# Shaping a nanobody against a nucleotidyltransferase

Our target is a nucleotidyltransferase from Campylobacterota: MDKTTLLLKLKALQPIYQKEGVLLLGIFGSYARGEEKEMSDIDILIETTPQFLKTYKGFRAFSKLDEMKEELEKIFQKNIDFVDKEGLKQHNNSYILENTLYVS

Our starting nanobody, numbered sequentially rather than by an antibody scheme: QVQLVESGGGLVQAGGSLRLSCAASGFSLRLANAAWFRRAPGKEREFVAAISANEKIVFYTDSVKGRFTISRDHAKNTVSLQMNSLRPEDTAVYYCATLLLATGRWYWGQGTRVTVSA

Co-folded model of the target and the binder:
């Protein structure tokens, strides 16, 4: 599955996760570069809303993201890795943000 | 034996800063999600900030976002909370907590007191 097909599938899934307060922003890593191999993870940039944290407090938020990741792993039949946009800002990591292919 | 020991609390004026530290022993923080909670006098314990084991996911409660930063130091096996622009309503006992991924067990520290004077 190439990056164009992956982005189209993620776009179709966005409304489902947005209702839960998770924004599927885009992809980065090997899939974004077109360098993916059979064992490559799909690296997805996400953002959570205040609504998400009101619903899933503390460690519960991590459990809920793991459930969402597992759902996407079933859909794509690939390992999924989530990276949070807020975490990248705090570590001043501009490389991922500059190399992300956004869904919209 | 799993232990968490918080330090860095104290008295500070509003607008000031403090850095809390939580030293973990008996396990590697690489294998745990970590969080800070706080309890103000007469109130229930509330979530403040959390960081995933791989550090890729970070959460903050709204009232501290932009002022507090959670981070890890793998060489020291610690998790820290940098608290800037402190307000009187940040006065609380702050607790470090971890969730070990392999066991699903929660561990808590004893707490460290932060007092923010007007």
């Amino acid at each position: 599955m190439d990056k164009t097909t992956l982005l189209l599938k993620l776009k179709a899934l966005q409304p489902i996760y947005q209702k839960e307060g998770v924004l599927l922003l885009g992809i980065f890593g090997s899939y974004a570069r077109g360098e993916e191999k059979e064992m490559s993870d799909i690296d997805i940039l996400i953002e959570t809303t205040p609504q998400f944290l009101k619903t899933y407090k503390g460690f519960r938020a991590f459990s809920k993201l793991d459930e969402m990741k597992e759902e996407l792993e079933k859909i794509f039949q690939k390992n999924i890795d989530f990276v949070d946009k807020e975490g990248l800002k705090q570590h001043n990591n501009s490389y991922i943000l500059e190399n992300t292919l956004y869904v919209s | 034996q799993v232990q968490l020991v918080e330090s860095g609390g104290g008295l500070v004026q509003a607008g000031g800063s403090l850095r809390l530290s939580c030293a973990a022993s008996g396990f590697s923080l690489r294998l745990a999600n970590a969080a800070w909670f706080r309890r103000a006098p007469g109130k229930e314990r509330e979530f403040v900030a959390a960081i995933s084991a791989n550090e890729k996911i970070v959460f903050y409660t709204d009232s501290v976002k932009g002022r507090f930063t959670i981070s890890r130091d793998h060489a020291k096996n610690t998790v820290s909370l940098q608290m800037n622009s402190l307000r009187p309503e940040d006065t609380a006992v702050y607790y470090c907590a971890t969730l070990l991924l392999a066991t699903g067990r929660w561990y808590w520290g004893q707490g460290t007191r932060v007092t923010v004077s007007a």

The structures and binding effects here are computed estimates, and it would take experiments to confirm them.

## Around the binder's Phe59

Trial 1 makes two changes to the binder, Phe59Ile and Leu99Phe. Both chains have a Phe59, so let's keep them apart. The binder's, in CDR2, rests against target Thr48, Phe52, Leu53, Ala61, Phe62 and Leu65. The target's meets Leu99 of CDR3. The variant ranks worse than the start, which remains the current lead. The model cannot place it reliably, so we have no new contacts to inspect.

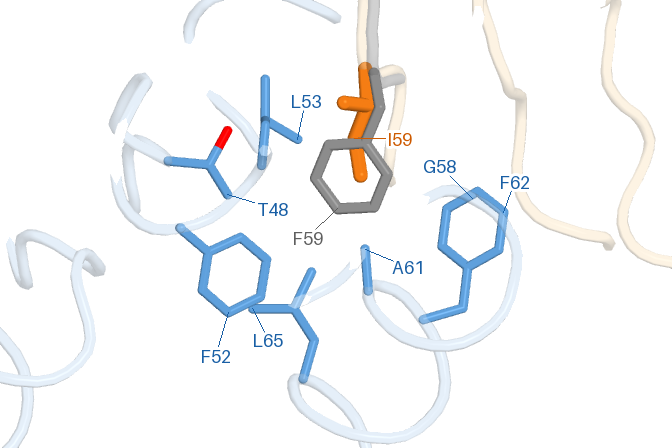
Phe59Ile near target Leu53, Phe62 and Leu65, with the old side chain gray, the new one orange and target residues blue. Only one of the repeated predictions is pictured each time, with dashes for its possible hydrogen bonds; the text goes by what most predictions agree on, which may be fewer bonds.

Trial 2 puts Phe59Thr into that same largely hydrophobic patch and adds Ile51Glu, at a residue that only grazes target Phe62. It is predicted to bind worse, and its position is uncertain. A small, polar threonine probably cannot cover what the ring covers.

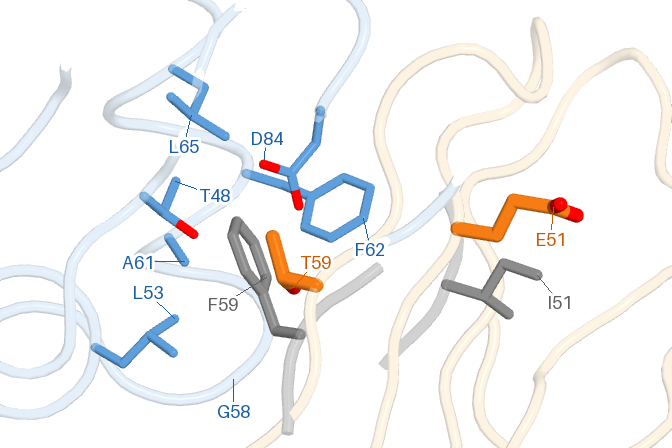
Phe59Thr and Ile51Glu, with target Leu53, Phe62 and Leu65.

Trial 3 revisits those two sites with Phe59Thr and Ile51Leu. Again we get an expected weaker binder with no dependable placement. Since keeping position 51 hydrophobic brings no rescue, suspicion falls on the missing ring.

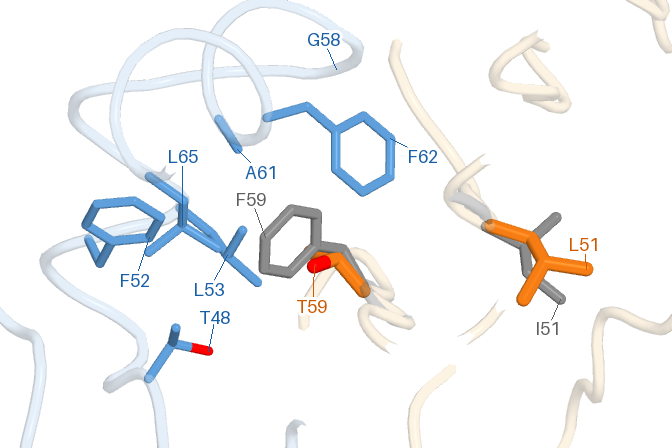
Phe59Thr and Ile51Leu, laid onto the earlier design's pose beside target Leu53 and Phe62.

Trial 4 combines Asn33His, Ser52Tyr and Lys56Glu. Asn33 touches target Phe59 and Phe62, and Ser52 also meets Phe62. Lys56 forms a salt bridge with target Asp81, leans on Val83 and shares a backbone hydrogen bond with Asp84. The combination is expected to hurt. No trustworthy complex emerges, though repulsion between the glutamate and target Asp81 is one plausible cause.

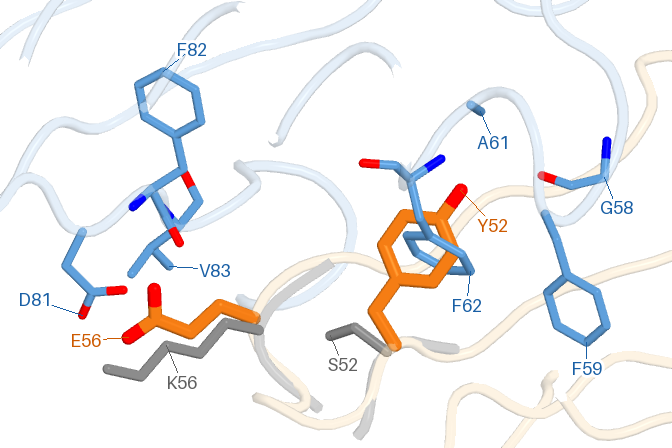
Lys56Glu and Ser52Tyr, laid onto the earlier design's pose near target Phe62 and Asp81.

## CDR2 along the target's strand and helices, and the CDR3 flank

Trial 5 brings Val58Ile and Trp106Glu. Val58 sits against Gly87 in a target helix, while Trp106, in CDR3, touches target Phe59. This variant is predicted to bind far better, and both changes enter the current lead. Ile58 now also reaches target His91, and Glu106 still meets target Phe59. The extra carbon may improve the fit, or a smaller, charged residue may suit position 106, but we cannot separate the two effects.

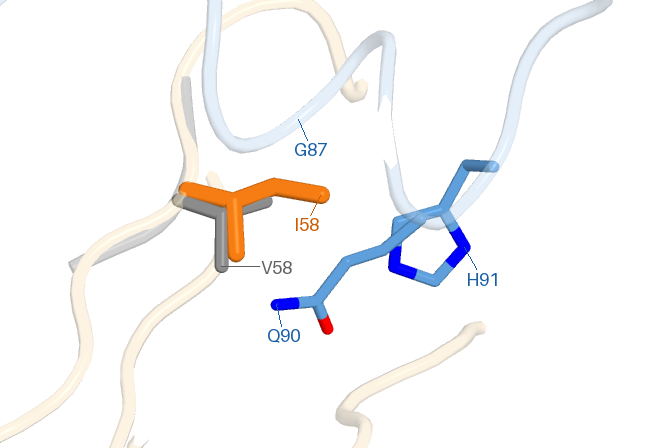
Val58Ile beside target Gly87, Gln90 and His91.

In trial 6, Asn33Asp alters a neighbor of target Phe59 and Phe62, Lys56Gly the partner of Asp81 and Val83, and Ile58Leu the contact with Gly87 and His91. It ranks far worse. Asp33 keeps its neighbors, Gly56 retains only the backbone hydrogen bond, and Leu58 trades target His91 for Gln90. Losing the side chain at 56 and putting a charge beside aromatic rings could both contribute.

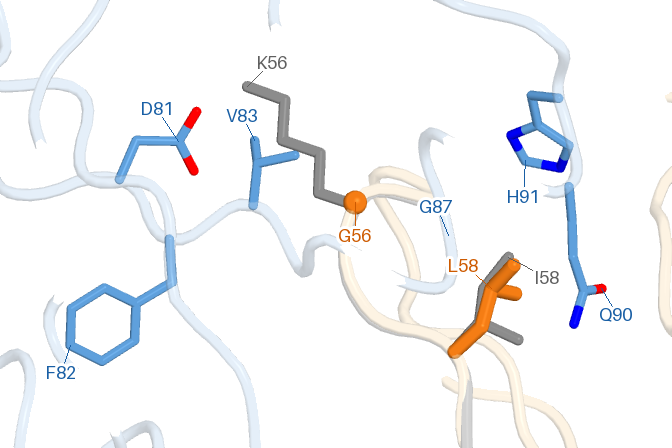
Ile58Leu and Lys56Gly, with target Asp81, Val83, Gly87 and His91.

Trial 7 turns two alanines into leucines, Ala34Leu and Ala97Leu. Ala97 lies against target Phe59, which Ala34 only brushes. By the model, the result is less likely to bind. The contacts stay much the same and do not explain it, although there may be little room for larger side chains.

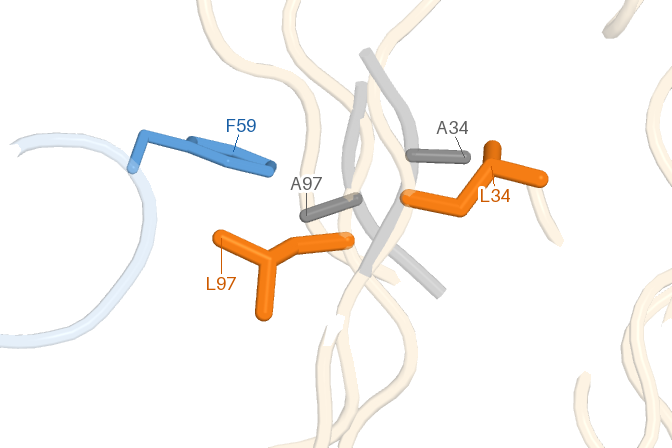
Ala97Leu and Ala34Leu near target Phe59.

Trial 8 pairs Ala97Thr, again beside target Phe59, with Ile57Met. Ile57 bridges the target's helical Phe62 and Leu65 and its strand residues Phe82, Val83 and Asp84. This is expected to be a much weaker binder. Thr97 keeps its contact. Met57 reaches target Ile46 but loses Leu65, Val83 and Asp84, and binder Lys56 also slips off Val83. A long, flexible chain may fill this space less well than a compact, branched one.

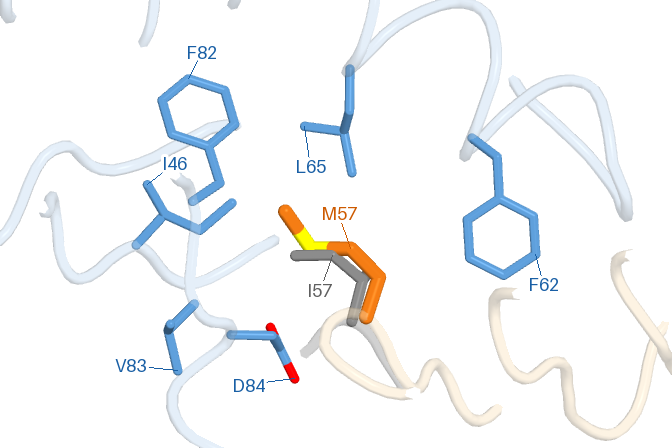
Ile57Met among target Ile46, Phe62, Leu65 and Phe82.

Trial 9 makes Ile58Leu, next to target Gly87 and His91, and Glu106Tyr, next to target Phe59. The pair is expected to hurt considerably. Both new residues keep those partners, while target Glu86 exchanges binder Tyr60 for binder Lys65. That explains little. Perhaps leucine branches in the wrong place, or position 106 prefers glutamate to an aromatic ring.

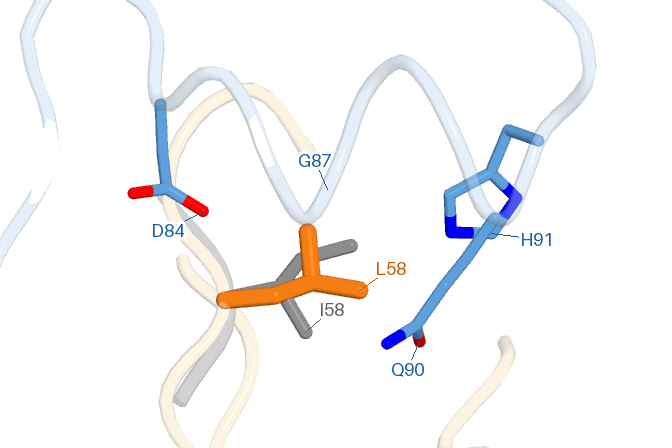
Ile58Leu beside target Gly87, Gln90 and His91.

Trial 10 changes three CDR2 residues that all touch target Phe62: Ser52Trp, Ile57Leu and Phe59Asp. It ranks far worse, and the model finds no convincing arrangement. Burying an aspartate where a phenyl ring sat would probably be costly, though either companion could add to the damage.

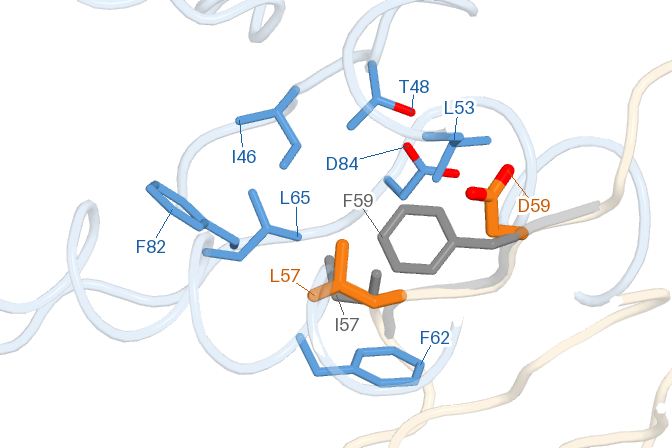
Phe59Asp and Ile57Leu, laid onto the earlier design's pose near target Phe62, Leu65 and Phe82.

Trial 11 tries Ile57Tyr, at the bridge between target helix and strand, with Glu106Val, beside target Phe59. Binding is predicted to be much worse. Val106 holds its contact, but Tyr57 loses target Val83 and Asp84, and binder Lys56 again leaves Val83. As with methionine, a longer residue seems to disturb the fit along the strand.

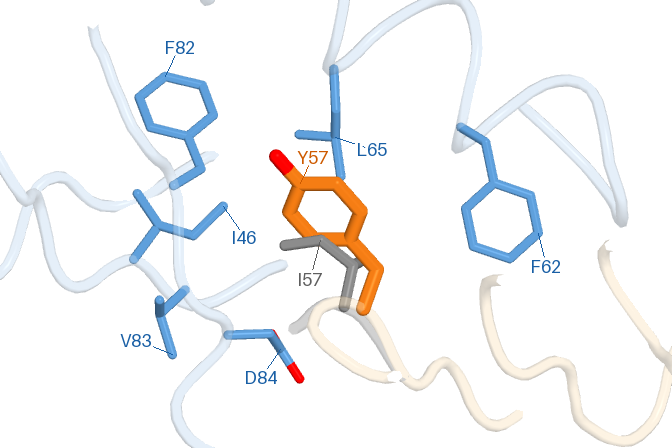
Ile57Tyr with target Phe62, Leu65, Phe82 and Val83.

Trial 12 combines Phe59Tyr, in the hydrophobic patch, with Asn33Asp and Leu99Lys, both at residues touching target Phe59. The model makes this variant far less likely to bind. Tyr59 gains a hydrogen bond to the backbone of target Gly58, and Lys99 gains one to target Ser63. Yet Tyr59 gives up target Thr48 and Leu65, and binder Ile57 also loses Leu65. New hydrogen bonds may not repay lost hydrophobic packing.

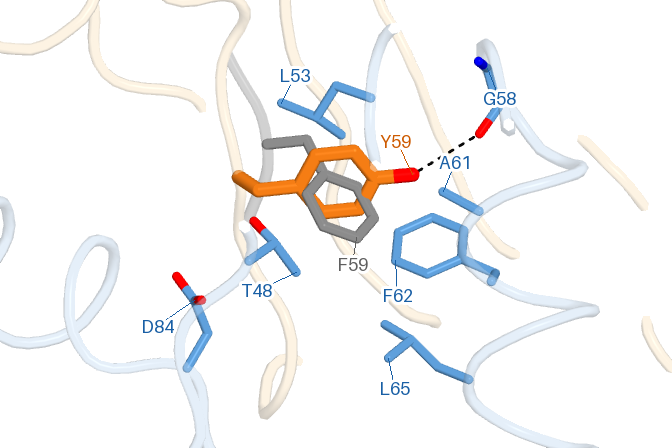
Phe59Tyr near target Leu53, Gly58, Ala61 and Phe62.

## Around the target's Phe59 and Phe62

Trial 13 makes Ala34Ser, Ala50Met and Leu99Glu. Ala50 touches target Phe62, while Leu99 meets target Phe59 and Ala34 skims it. This is expected to be a stronger binder, so all three changes join the current lead. Met50 spans target Gly58, Phe59 and Phe62, and Ser34 and Glu99 keep the earlier contacts. Binder Phe47 shifts from target Gly58 to Leu53, and binder Ile57 gains target Ile46. Methionine plausibly fills spare space, but no variant tests it alone.

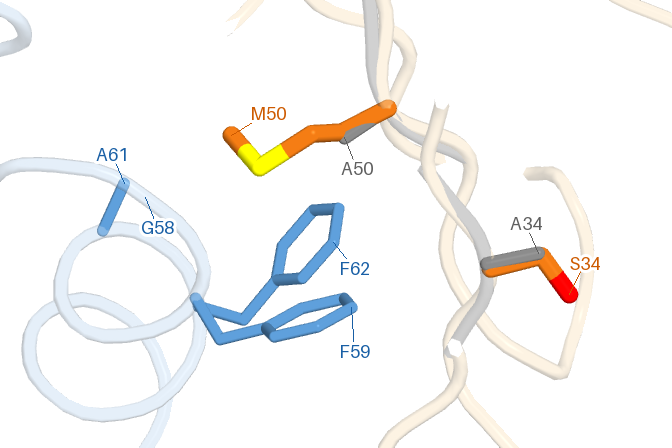
Ala50Met and Ala34Ser, with target Gly58, Phe59 and Phe62.

Trial 14 alters that methionine contact with Met50Leu, revisits the hydrophobic patch with Phe59Tyr, and adds Thr98Ile at the fringe of target Phe59. It ranks worse. Leu50 no longer reaches target Phe59, Tyr59 exchanges target Ala61 and Phe62 for Asp84, and binder Ile57 loses target Ile46. Thinner coverage of the target's rings is a likely reason.

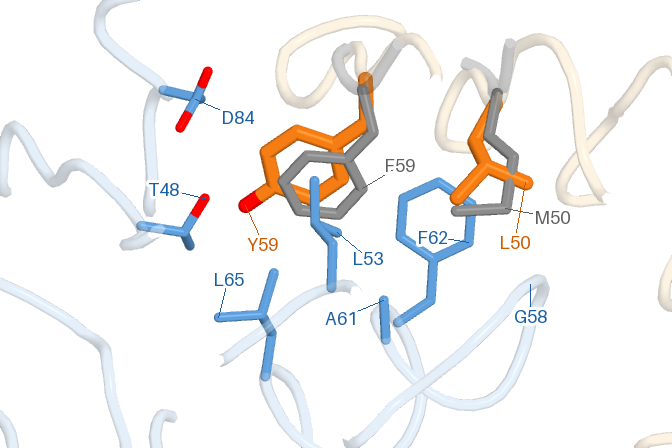
Phe59Tyr and Met50Leu near target Leu53, Gly58, Phe62 and Asp84.

Trial 15 brings Ile51Tyr, Ala97Phe and Thr98Lys. Ala97 sits against target Phe59, while Thr98 and Ile51 only brush target Phe59 and Phe62, respectively. Together they are expected to hurt badly. The binder's placement becomes uncertain, but crowding at 97 would fit the leucine and threonine variants too.

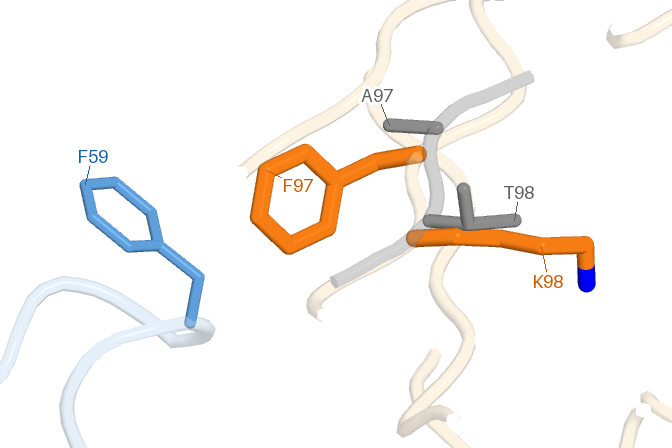
Ala97Phe and Thr98Lys beside target Phe59.

Trial 16 changes those same lightly touching residues, as Ile51Thr and Thr98Tyr, and puts Ile57Val between the target's helix and strand. It ranks about the same, and the current lead stays. Positions 51 and 98 remain peripheral, while Val57 keeps only target Phe62 and Phe82, so lost contacts alone do not predict the outcome. Valine, like isoleucine, branches right next to the backbone, and that shape may be what matters.

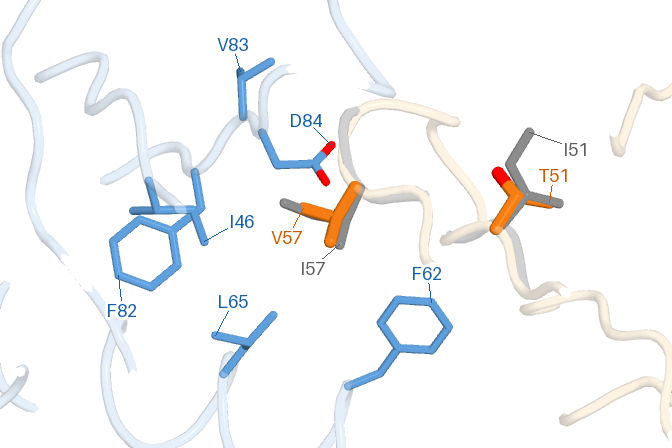
Ile57Val and Ile51Thr, with target Phe62, Leu65 and Phe82.

Trial 17 combines Ser34Gly, Ala35Gly and Lys56Thr. Ala35 touches target Phe59, Ser34 grazes it, and Lys56 holds the salt bridge to target Asp81. Predicted binding is essentially unchanged, so nothing carries forward. Both glycines only skim target Phe59, which binder Phe37 now meets. Thr56 keeps target Val83 and the backbone bond to Asp84, and adds a hydrogen bond to the backbone of Phe82. That may compensate for the missing salt bridge.

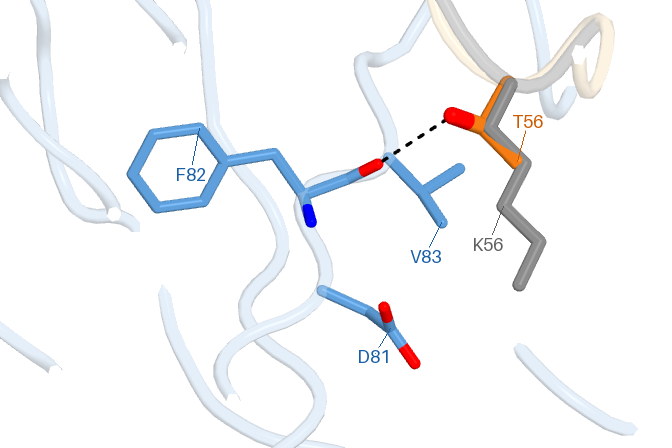
Lys56Thr beside target Asp81, Phe82 and Val83.

Trial 18 places Ile57Phe between helix and strand, with Ala97Phe and Glu99Ile at residues touching target Phe59. It is expected to be a far weaker binder, and the model cannot settle on a complex. Excess bulk at 57 and 97 would agree with what we have seen.

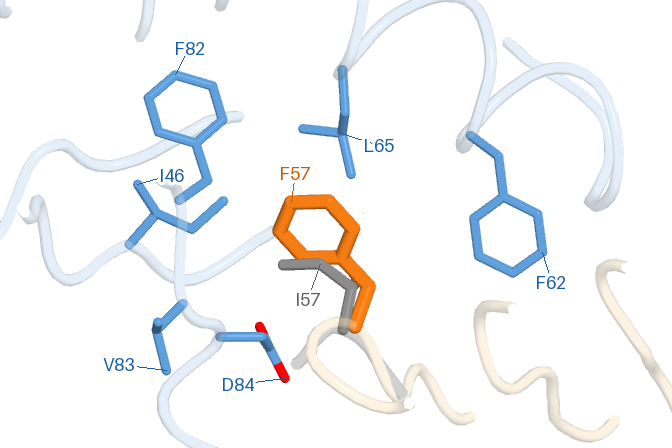
Ile57Phe among target Ile46, Phe62, Leu65 and Phe82.

## The whole interface

The best design comes from trial 13 and ranks far better than the start. It carries Ala34Ser, Ala50Met, Val58Ile, Leu99Glu and Trp106Glu.

Here is its sequence: QVQLVESGGGLVQAGGSLRLSCAASGFSLRLANSAWFRRAPGKEREFVAMISANEKIIFYTDSVKGRFTISRDHAKNTVSLQMNSLRPEDTAVYYCATELLATGREYWGQGTRVTVSA

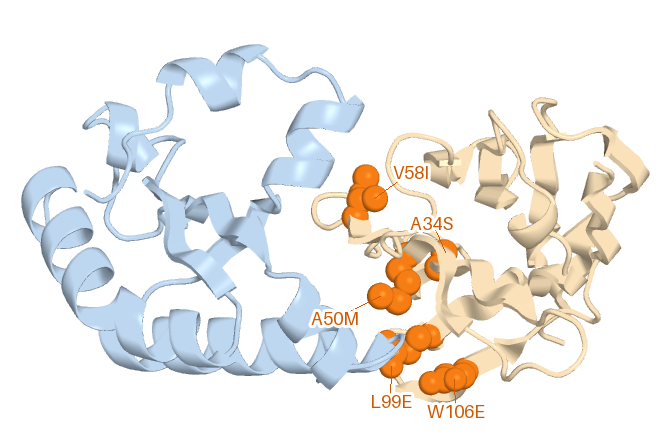
The final complex, with the target pale blue, the binder pale orange and side chains that differ from the start as orange spheres.

So what does this target want? The predictions favor a hydrophobic CDR2: phenylalanine at binder position 59 against target Leu53, Phe62 and Leu65, isoleucine or valine at 57, isoleucine at 58, and methionine at 50 across the target's rings. Binder position 56 bonds to the target's strand through its backbone, and either lysine or threonine can add a polar contact there.

Around target Phe59, the predictions favor a small alanine at binder position 97 and designs with glutamate at 99 and 106. They disfavor variants that replace the binder's Phe59, enlarge 97, put methionine, leucine or a ring at 57, or carry leucine at 58, aspartate at 33, or glycine or glutamate at 56. Because every trial combines changes, each preference is an inference, best supported where it recurs, at binder positions 57, 59 and 97.